The target was a C_GCAxxG_C_C family protein.

Target sequence: MGQNNDVCQECLRYYNSGKTGGLNCAESTLKGVATYLGLESDAIYRIATPFGGGLARNGYLCGSLAAGLMLIGLKYGRTSPDQERKVANDQADLLLKKFMAEYGTINCRELTGIDLKDPTQVKEKKQQVHETVCRPLVANVCRWVTEILSAE

Starting nanobody sequence: QVQLVESGGGLVQAGGSLRLSCAASGRTSSIAYMAWFRRAPGKEREFVAAINVVFGFTYYTDSVKGRFTISRDHAKNTVSLQMNSLRPEDTAVYYCAANLKGPENAGIYSSWGQGTRVTVSA

Co-folded model of the target and the binder:
């Protein structure tokens, strides 16, 4: 029950809807980890919105995984071609390795079994998928990326 | 449970430079920000500079931008404040402070050093 459990609770707090729904998986992961680590920036948080639902609800790259990579970029990324990119990529590979070991795929459609652009599937499956697949996944990604960012 | 020890203060003429250091010990993995504050004679304590220890982003009060640089030596758990082009109004006791991770600690500096005096003579 260390600090990483606290960050999971923070991320899931955003990912747990109120009356109008919560933030999406990408937004929750990015904002939850960033605010837990002391970073406040609405400009940064807005970047994650179109990554939800596997890139704008298309079922591609997992939005939570994408946000984890954004967080790694915030610490290790570069702004000039003269700077090295190897550290950022090595840290990203750590997250990807943990994700693939746990889930076997990075695709939202394969993780969830739901076509988010099919209203019938959404009505029938979204709540169960949210509770049994995506919330535990968000918690894992938040824990893993926080461990990676905190390693020193 | 985080201890902070400042060093590097002293007397310097206007236009000169000083480098302050702050060494952190104890539960340093719980730190989100390390910061410098200062208290001038007869004034309230004011924020000077901060660095997020995870992401490395830095923040400065307007009056020191371009003259002061905060930096962190991760291997030594040390934060430094390089103070250039010093002015008499920079005279103050400078305090190192730490803000911990977690949303309940946002904006709260819970660990403080003893302070180091900087005097800038005209």
């Amino acid at each position: 029950m260390g600090q990483n459990n606290d960050v999971c609770q923070e991320c899931l707090r955003y990912y747990n809807s109120g009356k109008t729904g919560g933030l999406n998986c990408a937004e929750s992961t990015l904002k939850g980890v960033a605010t837990y680590l002391g970073l406040e920036s609405d400009a940064i948080y807005r970047i994650a919105t179109p990554f939800g639902g596997g890139l704008a609800r298309n079922g591609y790259l997992c939005g939570s995984l994408a946000a984890g990579l954004m967080l790694i970029g915030l610490k290790y990324g570069r702004t000039s071609p003269d700077q090295e990119r190897k550290v950022a990529n090595d840290q990203a590979d750590l997250l990807l390795k943990k994700f693939m070991a746990e889930y076997g795929t990075i695709n939202c459609r394969e993780l969830t079994g739901i076509d988010l652009k099919d209203p019938t599937q959404v009505k029938e499956k979204k709540q169960q998928v949210h509770e049994t697949v995506c919330r535990p996944l968000v918690a894992n990604v938040c824990r893993w990326v926080t461990e990676i960012l905190s390693a020193e | 449970q985080v201890q902070l020890v400042e060093s590097g203060g002293g007397l310097v003429q206007a236009g000169g430079s000083l480098r302050l250091s702050c060494a952190a010990s104890g539960r340093t993995s719980s730190i989100a920000y390390m910061a410098w504050f200062r208290r001038a004679p007869g004034k309230e304590r004011e924020f000077v500079a901060a660095i997020n220890v995870v992401f490395g982003f830095t923040y400065y009060t307007d009056s020191v931008k371009g003259r002061f640089t905060i930096s962190r030596d991760h291997a030594k758990n040390t934060v430094s404040l390089q103070m250039n082009s010093l002015r008499p109004e920079d005279t103050a006791v400078y305090y190192c402070a730490a803000n911990l991770k977690g949303p309940e600690n946002a904006g709260i500096y819970s660990s403080w050093g003893q302070g180091t005096r900087v005097t800038v003579s005209a």

All structures and binding outcomes here were computed, not measured.

Design 1 was A32M+K101Y+G102F. Binder Ala32 had grazed target Leu37, Lys101 had rested against target Tyr36 and Leu37, and Gly102 had shared a backbone-to-backbone hydrogen bond with that tyrosine. Scored against the target, the variant showed a large loss in predicted affinity. It had no reliable pose, possibly because the bulkier side chains crowded the interface, so the starting nanobody remained the working design.

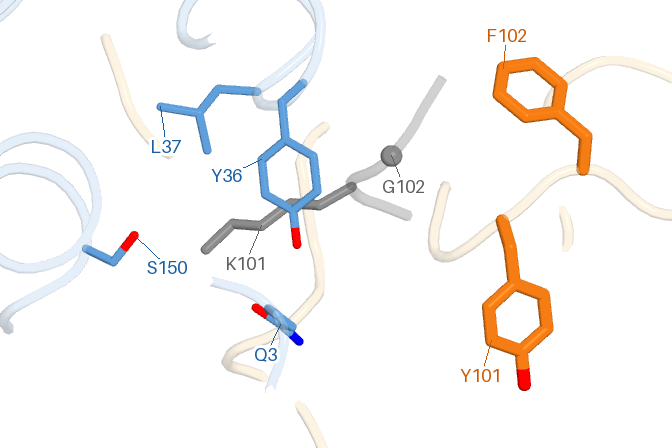
K101Y+G102F overlaid on the earlier pose near target Tyr36 and Leu37, with old side chains gray, new ones orange and target residues blue. Each close-up shows one of several predicted models, with close polar atoms joined by dashes; only those that persist from model to model count as bonds in the text.

Design 2 was S30F+Y33V. Binder Ser30 had brushed target Gln3, while Tyr33 had lain against target Gly38 and hydrogen-bonded to its backbone. The variant was predicted to perform better and became the working design. Phe30 met target Met1 and Gln3, Val33 still touched target Gly38, and binder Asn52 took over the hydrogen bond. Either the added packing or the rearranged bond may have helped.

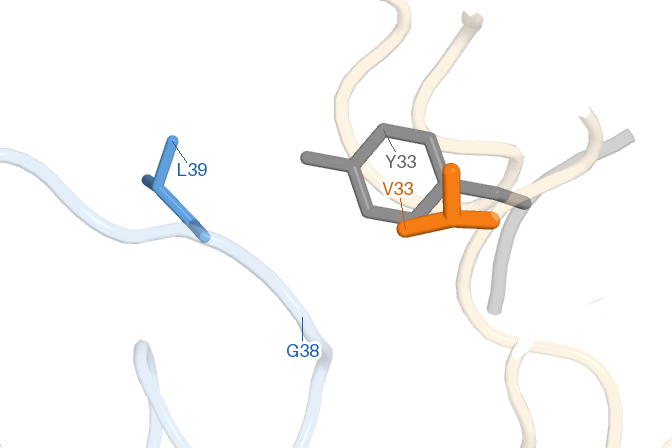
Y33V beside target Gly38 and Leu39.

Design 3, E104S+N105T, changed CDR3 residues that had no stable target contact. According to the prediction, it bound better than the working design, and both edits were kept. Ser104 skimmed target Glu10 and Arg13, while Thr105 stayed clear. Binder Ala106 gained contact with target Glu40, and binder Pro103 left target Glu10. Removing a negative charge near that glutamate may have eased repulsion.

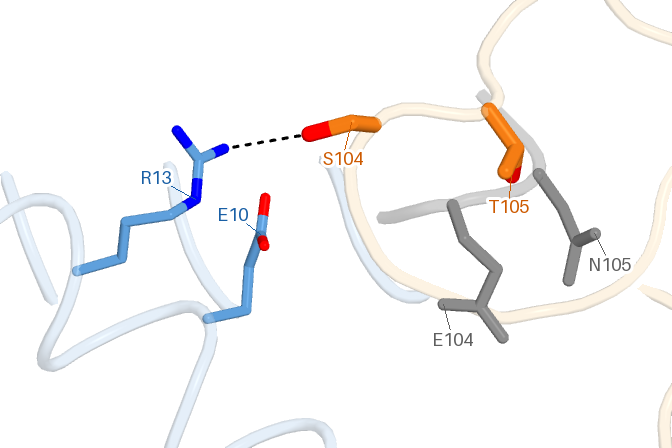
E104S+N105T near target Glu10 and Arg13, with the old binder overlaid on the new pose.

Design 4 was A106V+I108S, in CDR3. Ala106 had leaned on target Glu40, and Ile108 had no lasting partner. Predicted binding after these edits was about unchanged, and neither was kept. Val106 met the same glutamate and Ser108 stayed free, consistent with a largely unaltered interface.

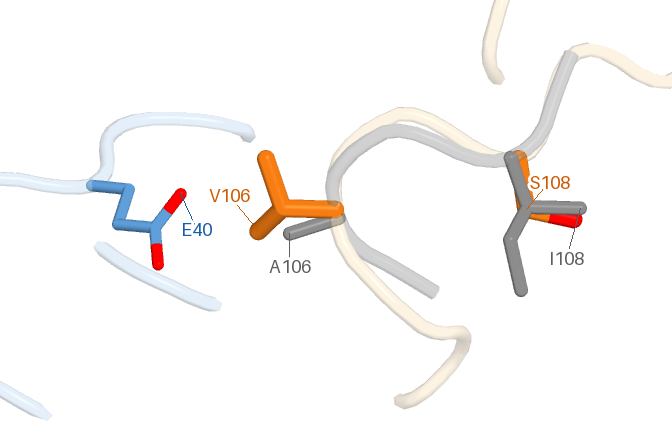
A106V+I108S with target Glu40.

Design 5 was F55L+G102H. In CDR2, Phe55 had nestled among target Leu37, Leu39, Leu74, Lys75 and Leu149, while binder Gly102 had bonded to target Tyr36. Scoring gave a large drop in predicted affinity, and the working design stood. Leu55 reached only target Leu37 and Leu39, His102 lost the backbone bond, and binder Asn52 lost its bond to target Gly38. New hydrogen bonds to target Lys75 and Gln3 apparently could not compensate.

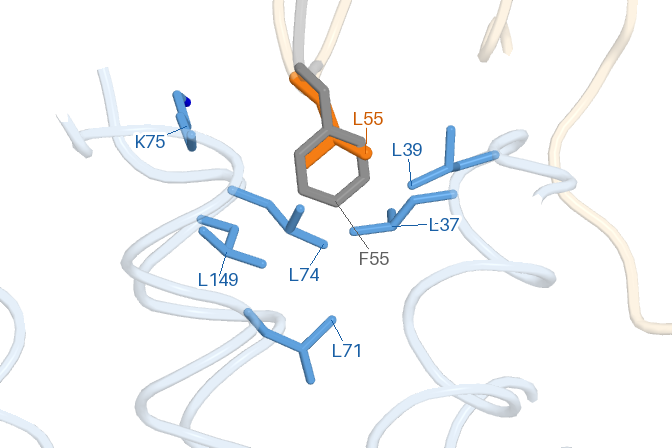
F55L among target Leu37, Leu39, Leu74, Lys75 and Leu149.

Design 6 was F57I+T105N. Binder Phe57 had pressed on target Leu39, while Thr105 had no steady contact. The variant was predicted to perform worse than the working design and was set aside. Ile57 still met that leucine and Asn105 remained free, so the contacts did not explain the decline.

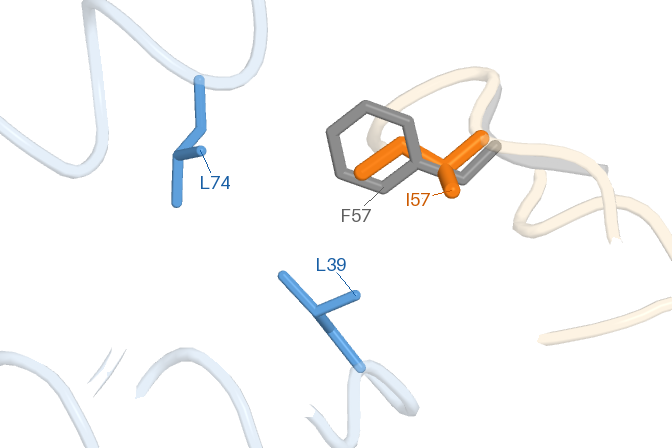
F57I beside target Leu39 and Leu74.

Design 7 was A32L+S104R. Binder Ala32 by now sat against target Leu37, and Ser104 lightly touched target Glu10 and Arg13. According to the prediction, the variant bound far worse, and it was discarded. No dependable pose emerged. Leucine may have been too large for the alanine's space, though arginine could also have interfered.

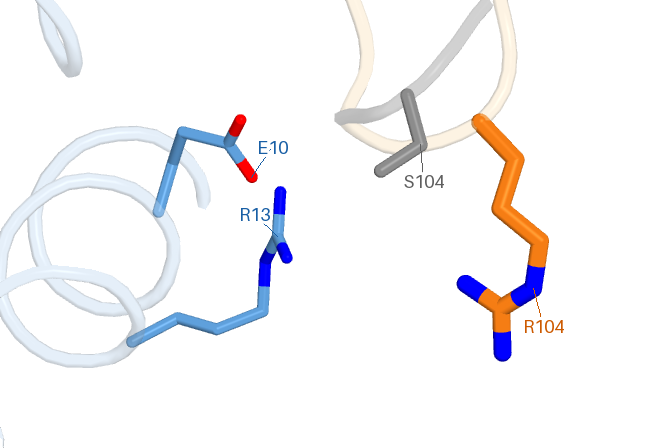
S104R overlaid on the earlier pose near target Glu10 and Arg13.

Design 8 was F55D+G102L+A106H. Binder Phe55 had occupied the target's leucine patch, Gly102 had bonded to target Tyr36, and Ala106 had touched target Glu40. Modelled binding after these edits was sharply reduced, and none was kept. The binder could not be placed with confidence. Burying aspartate's charge among leucines was one plausible cost, and replacing the glycine another.

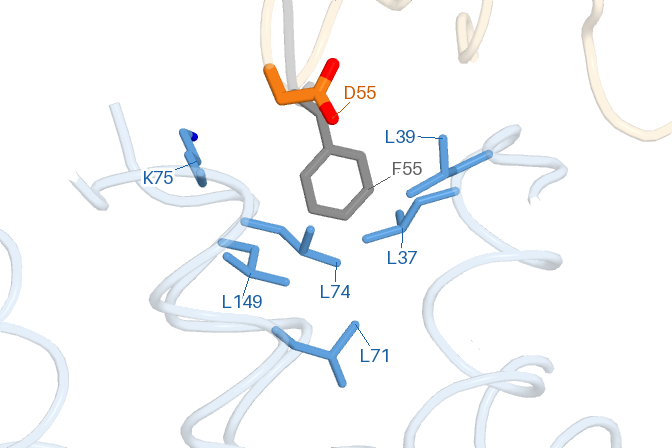
F55D overlaid on the earlier pose among target Leu37, Leu39, Leu74 and Leu149.

Design 9 was F30S+T58E+S104E. Binder Phe30 had rested on target Gln3, Thr58 had no stable partner, and Ser104 had grazed target Glu10 and Arg13. Scored against the target, it lost predicted affinity and was dropped. Ser30 only brushed the glutamine, Glu58 stayed clear, and Glu104 kept the serine's light contacts. Lost packing or added negative charge may have been responsible.

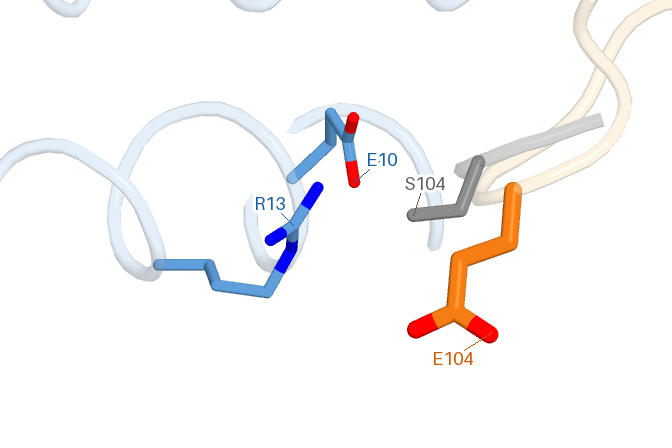
S104E near target Glu10 and Arg13.

Design 10, V53L+N99K+I108S, altered CDR2 and CDR3 residues without steady target contacts. It was predicted to outperform the working design and replaced it. The new residues did not engage the target either, and binder Ala106 lost contact with target Glu40. The contacts left the gain unexplained, although loop shape or overall charge might have contributed.

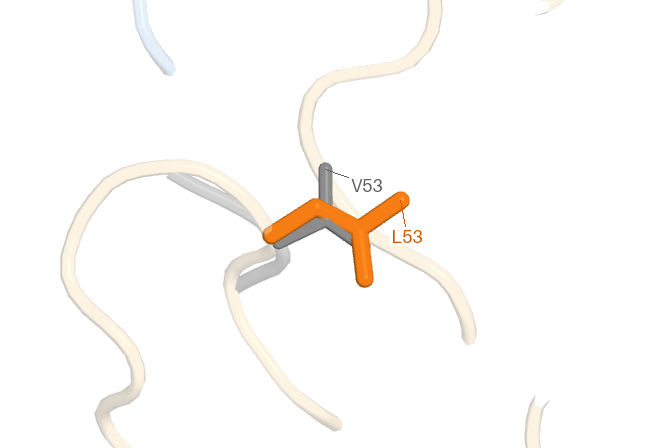
V53L in the binder, with no target residue close enough to draw.

Design 11 was V54T+F55Y. Binder Val54 had touched target Leu37, next to binder Phe55 in the leucine patch. According to the prediction, the variant bound far worse than the working design, which was retained. No trustworthy pose was found. Both edits introduced hydroxyl groups, which were probably costly to bury against such a greasy surface.

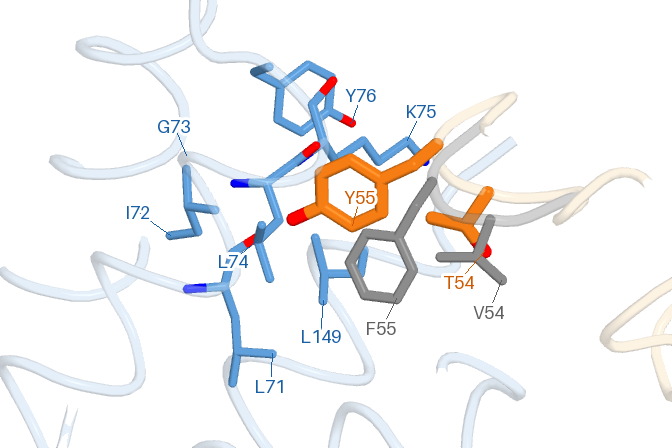
V54T+F55Y overlaid on the earlier pose near target Leu71, Leu74, Lys75 and Leu149.

Design 12 was F30S+T58L. At this stage neither Phe30 nor Thr58 of the binder held a steady contact. Predicted binding afterward was essentially unchanged, and the edits were not adopted. Their replacements also stayed clear, suggesting that these positions mattered little in this pose.

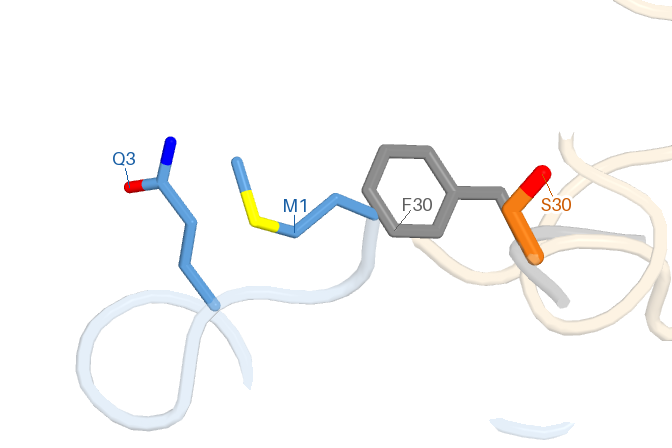
F30S with target Met1 and Gln3.

Design 13 was N52Y+F57V+G102S. Binder Asn52 had hydrogen-bonded to the backbone of target Leu37 and Gly38, Phe57 had covered target Leu39 and Leu74, and Gly102 had bonded to target Tyr36. Scoring showed a large loss in computed affinity, so the working design stood. With no reliable pose, disruption of both hydrogen bonding and packing was only a likely explanation.

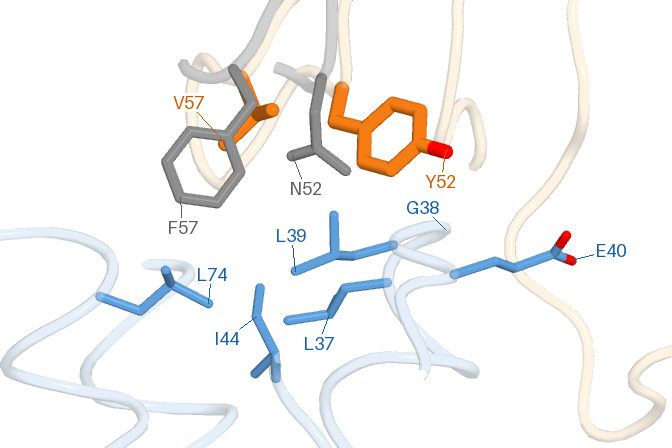
N52Y+F57V near target Leu37, Gly38, Leu39 and Leu74.

Design 14 was S29D+V54L+F57S. Binder Ser29 had been free, Val54 had met target Leu37, and Phe57 had lain on target Leu39 and Leu74. The variant was predicted to perform far worse and was not kept. Leu54 additionally reached target Lys75 and Leu149, but Ser57 only grazed target Leu39, and Asp29 found no partner. Losing the aromatic ring probably outweighed the added packing.

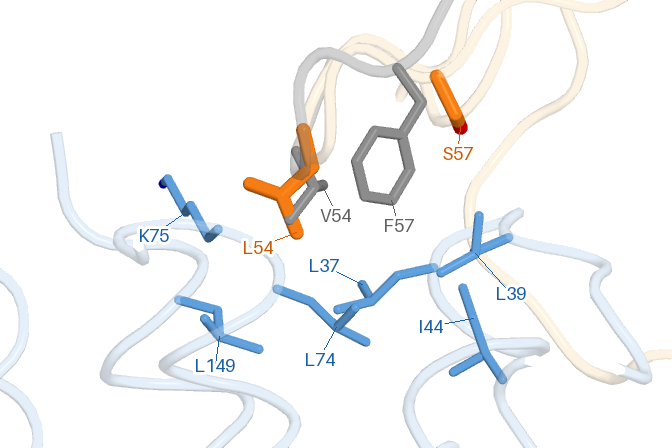
V54L+F57S among target Leu37, Leu39, Leu74, Lys75 and Leu149.

Design 15 was N52D+F57M+S104R. Binder Asn52 had bonded to the target backbone, Phe57 had covered target Leu39 and Leu74, and Ser104 had skimmed target Glu10 and Thr35. According to the prediction, it bound far worse, and it was set aside. Asp52, lacking asparagine's donor group, lost the bonds, and Met57 kept only target Leu39. These losses seemingly outweighed new contacts from Arg104 to target Thr35 and from binder Tyr59 to target Glu40.

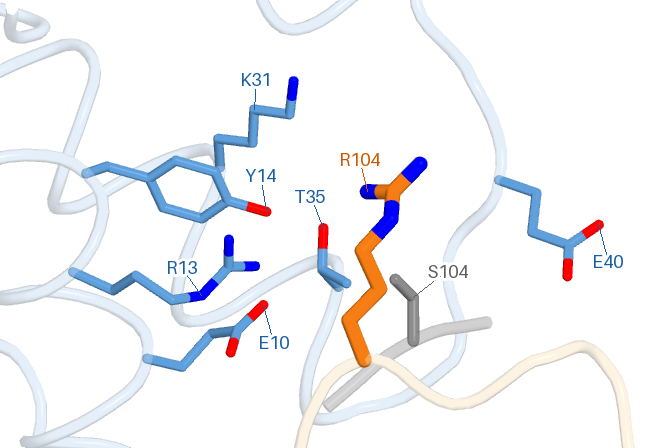
S104R near target Glu10, Arg13 and Thr35.

Design 16 was F30L+F55I+G102K. Binder Phe30 had been free, Phe55 had filled the leucine patch, and Gly102 had bonded to target Tyr36. Predicted binding after these edits was greatly reduced, and none was kept. Leu30 reached target Gln3, but Ile55 held only target Leu74, and the hydrogen bonds to target Tyr36 and Gly38 disappeared. As in design 5, new bonds elsewhere apparently could not offset a weakened core.

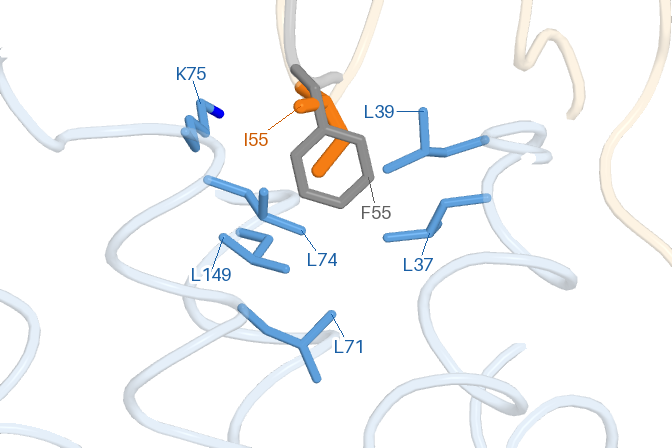
F55I among target Leu37, Leu39, Leu74, Lys75 and Leu149.

The best overall was design 10, carrying S30F+Y33V+V53L+N99K+E104S+N105T+I108S. It had a confidently modelled interface and was predicted to bind far better than the starting nanobody.

Final sequence: QVQLVESGGGLVQAGGSLRLSCAASGRTSFIAVMAWFRRAPGKEREFVAAINLVFGFTYYTDSVKGRFTISRDHAKNTVSLQMNSLRPEDTAVYYCAAKLKGPSTAGSYSSWGQGTRVTVSA

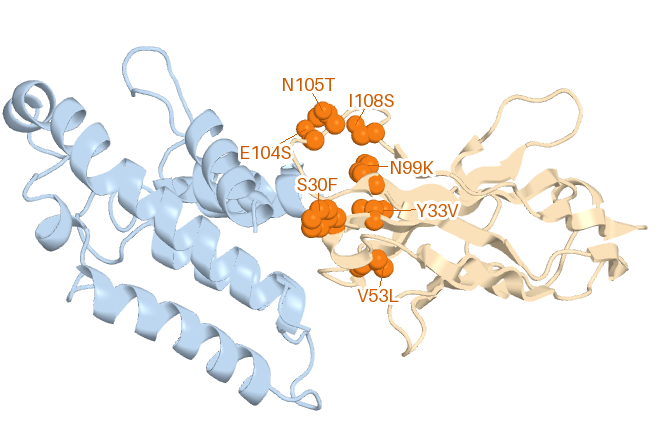
The final complex, with the target pale blue, the binder pale orange and side chains that differ from the start as orange spheres.

The predictions favored a binder that covered the target's leucine patch with nonpolar side chains and hydrogen-bonded to the backbone from target Tyr36 to Gly38. On the binder, that meant phenylalanines at 55 and 57, the donor amide of Asn52 and a glycine at 102, supported by compact Ala32, Val33 and Val54 and by Lys101 lying against target Tyr36 and Leu37. Designs with small, neutral Ser104 fared better than those with a charge there. Because edits always came in groups, each preference remained an inference. The changes to avoid, by these predictions, were polar or nonaromatic replacements at binder positions 55 and 57, loss of the donor at 52, and added bulk at 32 or 102.